# Nanobody variants against bacterial ribosomal protein uL29

Target, bacterial large ribosomal subunit protein uL29: MKRKELENFKTKPLPEVDKEVRLHEERLMNLKKDLVLGKVKNIREIRQIKKSLAQLLTIKRSRANTDK

Starting nanobody (VHH), numbered sequentially along the chain: QVQLQESGGGLVQAGGSLRLSCAASERLSSFGAMGWFRQGPGKEREFAAAIRYLGGSTYYADSVKGRFTISRDNDKNTVYLQMNSLKPDDTAVYYCAAERPYSILISPRPEDYDYWGQGTQVTVSS

Backbone model:
């Protein structure tokens, strides 16, 4: 995920961060399906999505540490 | 196969607004980005706007920046182009396009898009 995109998510409401996590999971699932079907196109994309997902989950954890 | 269907075009007075829709036959999670191109009379097809599936980053041609807004509804497999403050120069056939590979940068080049709609006419009169 680009640095500017990541910074934007740090200030977004938690439900919007949750939505983006789900979008990443859905895209990753589609790419893994393509890999199983022998349609390997973007192995680098899978790696980039896993990194972006980890970054979003870190933001979510950081937000969950605040009261309410 | 993948099908993209545009709607919402029509005739509008200068200064008016239109919202274009593009319904995809697959979930939007199948595409790295979706966007809009347009072709005016006697002109080449040109980039207007695109939205990246992941992160939701948007990109606009300078000619439409500040007047057009691209958005999406993942539950409806649909991308929208809200066009405000329309000018006669915005008269064109507007094409929905989608690219399957994820890219760090949204491409303004038509040849980088794998799927295309049939187009919808937008006419802006004075």

All structures and binding effects described here are computed predictions, not measurements.

## 1. Y53W

The starting nanobody serves as the template, and the first change is Y53W in its CDR2. The template has no reliable docking position, so Y53 has no assignable partners. With Y53W, the predicted affinity for the target falls. The candidate's placement is also uncertain, leaving no contacts to explain the loss, and the change is dropped.

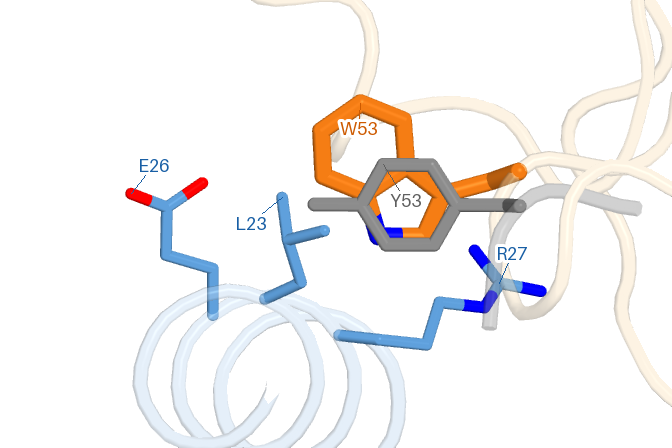
Y53W near target L23, E26 and R27, with the old side chain gray, the new one orange and target residues blue. In every panel, a dashed line is a polar contact in that particular model; the text goes by what most predictions agree on, which may be fewer bonds.

## 2. S29Q and L54F

S29Q in CDR1 and L54F in CDR2 enlarge two side chains whose partners are unknown. With both changes, the candidate likely ranks below the template as a binder. The model still cannot place it reliably, and neither change can be blamed individually. Both are discarded.

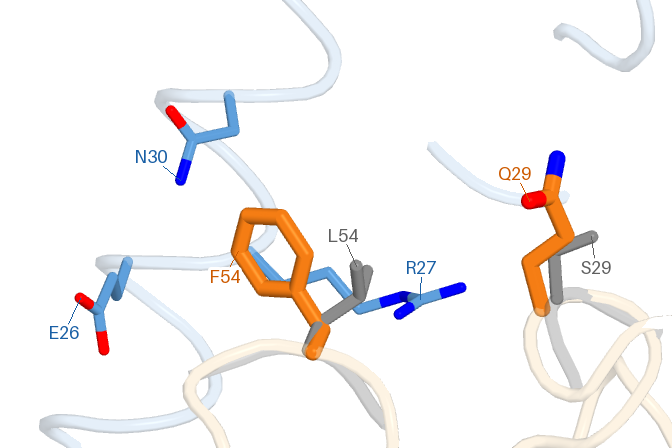
S29Q and L54F near target E26, R27 and N30, with the old binder laid onto the new pose.

## 3. S29G and L105K

S29G removes a CDR1 side chain, and L105K adds a positive charge to CDR3. Neither original residue has defined contacts. Changed in this way, the nanobody is expected to bind about as strongly as before. Its docking remains unresolved, and the template is retained.

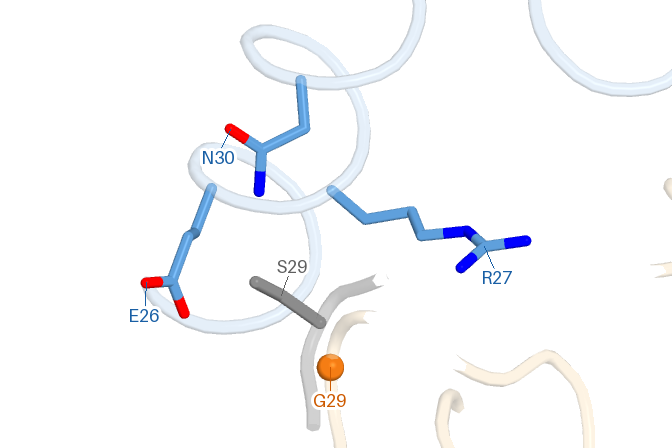
S29G near target E26, R27 and N30.

## 4. G32R and L54V

G32R introduces a long, cationic side chain into CDR1, while L54V shortens a hydrophobic one in CDR2. Again, the old residues have no assignable partners. For predicted binding, the pair is beneficial, and the candidate becomes the template.

A defined interface now appears on the target's helices. Binder R32 rests against target E45, and binder V54 against target H24, R27 and I49. Arginine plausibly suits its acidic neighbor, and compact valine may fit the helical surface better than leucine, although their contributions cannot be separated.

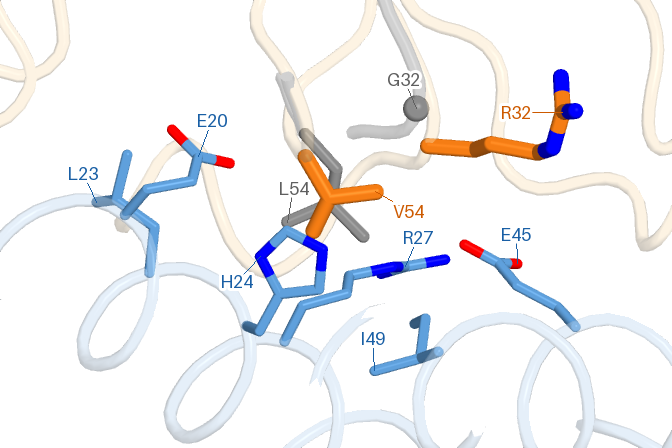
G32R and L54V with target E20, L23, H24, R27, E45 and I49.

## 5. S103G

S103G removes the side chain of a CDR3 serine that has no persistent contact with the target. Following this change, the modelled complex is about equally stable. Glycine makes no lasting contact either, suggesting that the position contributes little. The template keeps S103.

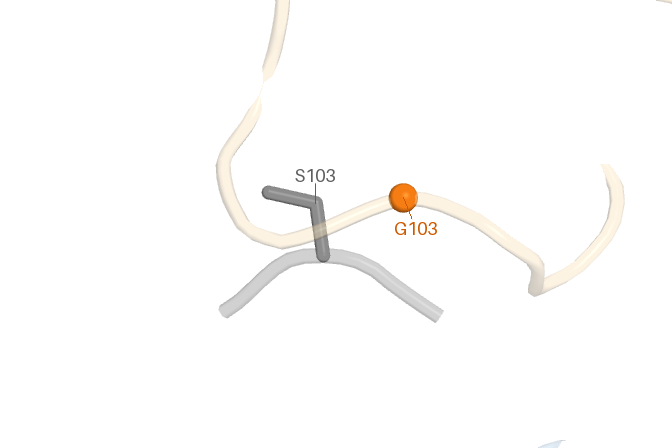
S103G, with no target residue close enough to be drawn.

## 6. Y102D

Y102D replaces a CDR3 tyrosine that only grazes target N42. Against the target, the Y102D form is predicted to perform better than the template, and it is carried forward.

D102 also only brushes N42, but elsewhere binder R52 gains a salt bridge to target E5. A small acidic residue may suit the target's lysine-bearing K39–N42 loop and let the nanobody settle differently, though the local contacts alone do not explain the gain.

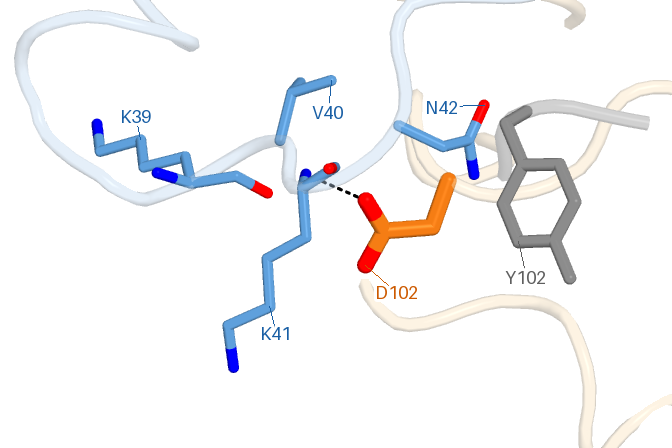
Y102D beside target K39, V40, K41 and N42.

## 7. S29Y and S30N

S29Y and S30N alter adjacent CDR1 serines. S29 lies against target E26, hydrogen-bonds to E26 and N30, and makes backbone hydrogen bonds with target R27 and N30. S30 also has a backbone hydrogen bond with target R27. With both changes, the computed affinity falls.

The backbone bonds persist, Y29 packs against target E26 and N30, and the new asparagine hydrogen-bonds to target N30. However, the side-chain hydrogen bonds of S29 disappear, as does a salt bridge from binder R27 to target E26. The new contacts apparently do not compensate, and the pair is rejected.

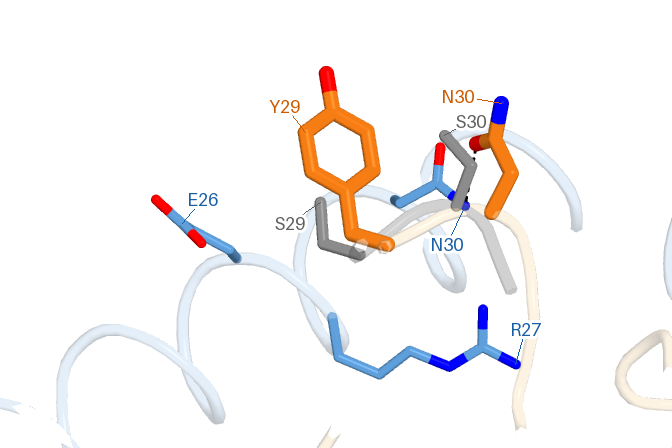
S29Y and S30N with target E26, R27 and N30.

## 8. S29Y

S29Y is now made alone, replacing the serine that bonds with target E26, R27 and N30. The candidate likely ranks alongside the template as a binder and is not adopted.

Y29 lies against target E26 and N30 and keeps the backbone bond with target R27. Aromatic packing seems to offset the serine's other hydrogen bonds and the binder R27 salt bridge, all of which are lost. The comparison implicates S30N in the decline of candidate 7, at least alongside Y29.

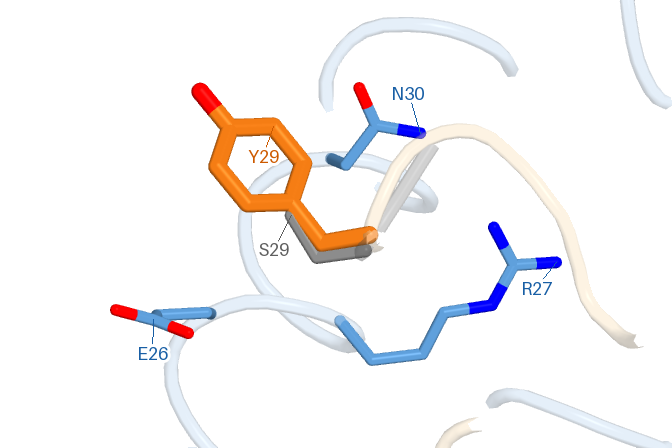
S29Y with target E26, R27 and N30.

## 9. F31I and I104R

F31I changes a CDR1 residue in marginal contact with target R27, and I104R changes a CDR3 residue that packs against target R44. With these changes, the nanobody is expected to bind far less strongly, and both are discarded.

The candidate no longer docks reliably. Arginine at 104 could repel target R44, and F31 may help shape CDR1, but neither change is tested alone.

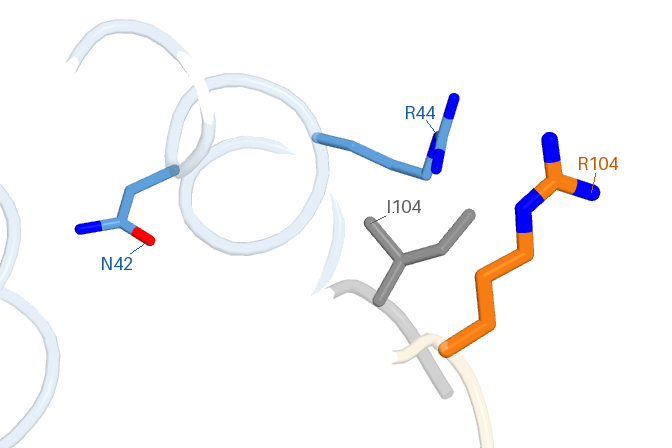
I104R near target N42 and R44.

## 10. R52H

R52H replaces the CDR2 arginine that forms a salt bridge with target E5. As far as predicted binding goes, the change is detrimental. H52 has no lasting target contact, probably because histidine is shorter and mostly uncharged at neutral pH. The template keeps R52.

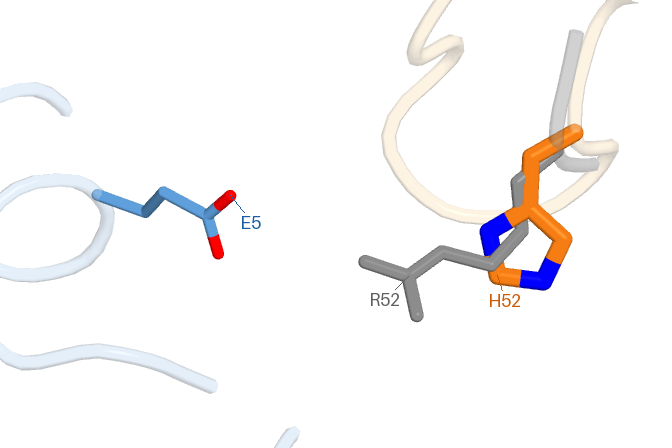
R52H near target E5.

## 11. P101G and D102Y

In CDR3, P101G replaces a proline with no persistent target contact, and D102Y replaces the aspartate that grazes target N42. Following these changes, the modelled complex is less stable, so neither is retained.

G101 lightly touches target N42 and E45, Y102 rests on target V40, and binder R100 gains a backbone hydrogen bond with target R27. However, binder I104 loses its packing against target R44. Candidate 6 makes the returning tyrosine the likelier cause.

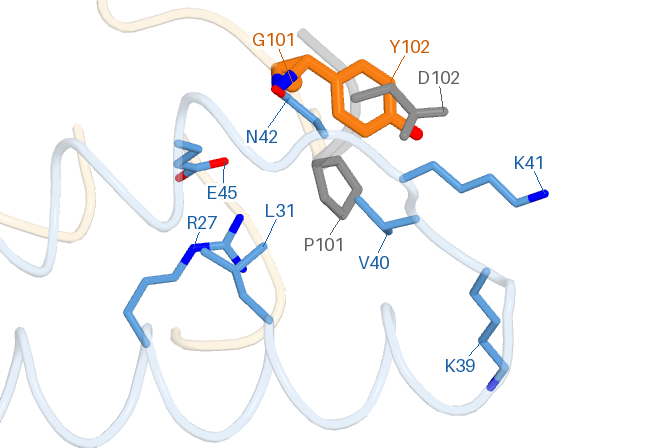
P101G and D102Y with target R27, L31, K39, V40, K41, N42 and E45.

## 12. S103G

S103G is repeated on the template carrying D102, where S103 still lacks a lasting target contact. The S103G form is predicted to perform on a par with the template. Glycine again finds no steady partner, consistent with a tolerant position, and serine stays.

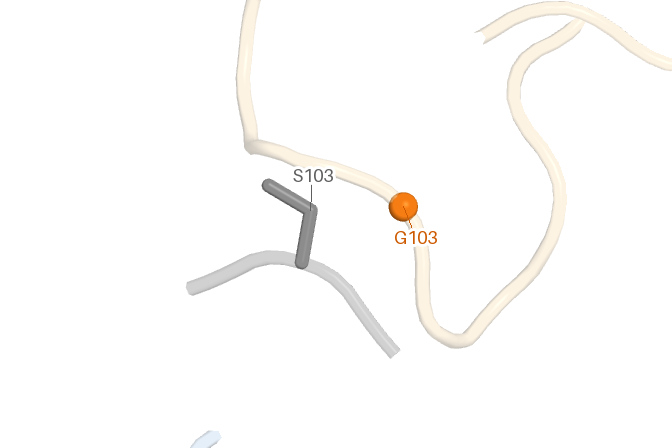
S103G, shown without target residues because none lies close enough.

## 13. S29Y and P101G

S29Y, at the serine bonded to target E26, R27 and N30, is combined with P101G, at the proline with no steady partner. With this pair, the predicted affinity rises, and both changes enter the template.

Y29 makes the same contacts as in candidate 8, again at the expense of the binder R27 salt bridge, while G101 just reaches target R27 and E45. Since S29Y alone is neutral, the gain probably comes from P101G or from the combination. Replacing rigid proline with glycine may let CDR3 adapt to the target.

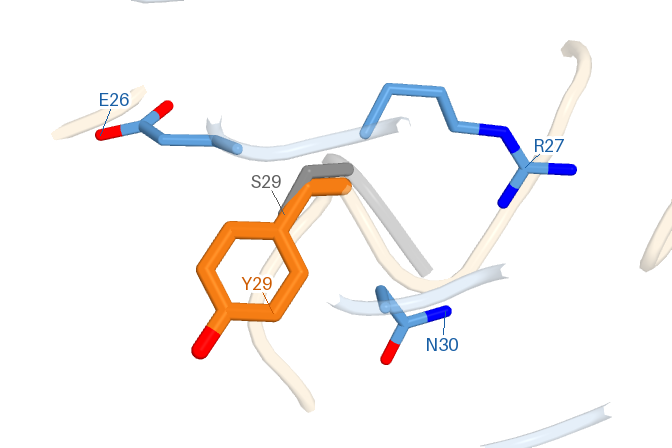
S29Y beside target E26, R27 and N30.

## 14. L105G

L105G removes a CDR3 leucine that has no consistent contact with the target. With this change, the candidate likely ranks above the template as a binder, and it becomes the new template.

G105 makes no steady contact itself, but binder D102 gains a hydrogen bond to target N42. The effect therefore appears indirect, with less bulk or more backbone freedom perhaps letting CDR3 sit closer to the target loop.

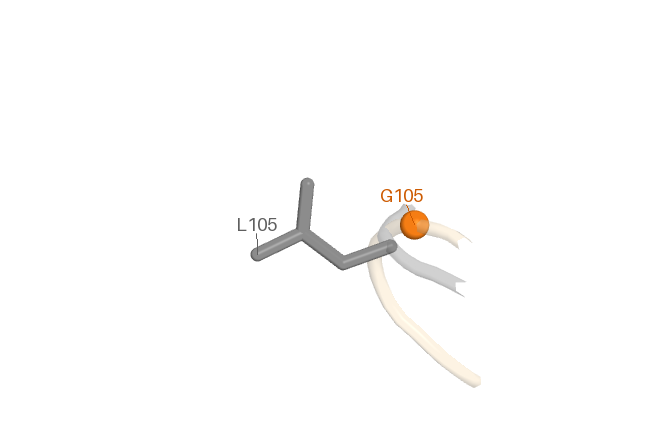
L105G, with no target residue near enough to be drawn.

## 15. D102Y

D102Y is now tested alone. In this template, D102 packs against target V40 and hydrogen-bonds with the backbone of K41 and with both the backbone and side chain of N42. If the aspartate is replaced by tyrosine, the nanobody is expected to bind less strongly.

Y102 lies against target K39 and V40 and hydrogen-bonds to D34, but the bonds to K41 and N42 are gone. Binder R100 also loses its salt bridge to target D34 and its packing on K39. The ring probably displaces R100, a cost that relieving the like-charge approach between R100 and K39 does not repay. D102 is retained.

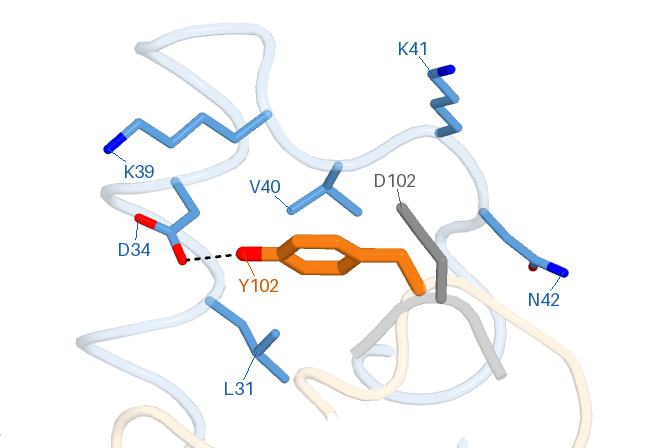
D102Y with target L31, D34, K39, V40, K41 and N42.

## 16. S57V

S57V replaces a CDR2 serine that hydrogen-bonds to target E5. For predicted binding, the change is neutral, and it is not adopted.

V57 packs against E5 instead. Binder R100 loses its packing on target K39 and V40, but also its unfavorable proximity to the charge of K39. These gains and losses may roughly cancel.

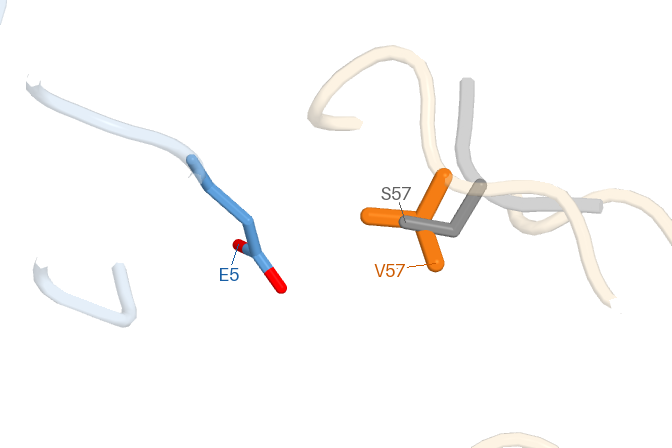
S57V beside target E5.

## Final design and the target's preferences

The best design is candidate 14, which carries S29Y, G32R, L54V, P101G, Y102D and L105G. It is predicted to bind far better than the starting nanobody, with a moderately confident interface.

Final sequence: QVQLQESGGGLVQAGGSLRLSCAASERLYSFRAMGWFRQGPGKEREFAAAIRYVGGSTYYADSVKGRFTISRDNDKNTVYLQMNSLKPDDTAVYYCAAERGDSIGISPRPEDYDYWGQGTQVTVSS

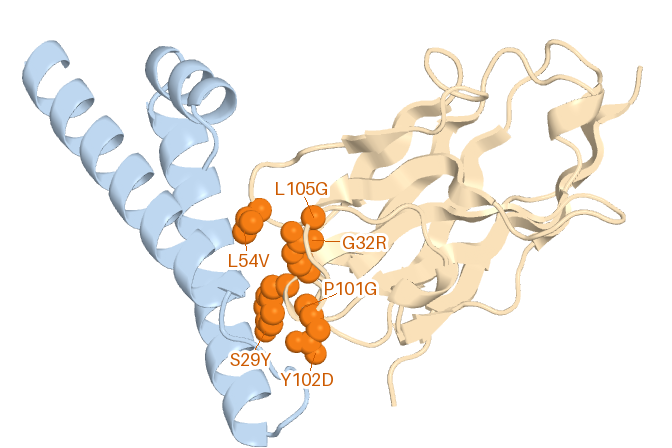
The final complex, with the target pale blue, the binder pale orange and side chains that differ from the start as orange spheres.

The predictions favor arginines facing the target's acidic helical residues: binder R32 with E45, R52 with E5, and R100 with D34. Only R52 is tested in isolation. Along the target helix spanning E20–N30, binder Y29, Y53 and the compact V54 supply packing. Hydrogen bonds link the backbones at binder positions 29, 30 and 100 to target R27, binder G55 to target E20, and binder Y53 to target E26.

At the target's K39–N42 loop, the models favor a small hydrogen-bond acceptor, aspartate, at binder position 102. Glycine at 105, and probably at 101, appears to help indirectly, while the aliphatic I104 covers target R44. Position 103 tolerates glycine, and position 57 accepts either serine or valine.

The predictions argue against tyrosine at 102, histidine at 52 and, from a poorly defined starting complex, tryptophan at 53. They also disfavor S30N alongside Y29, the pair S29Q and L54F, and above all the combination of F31I and I104R.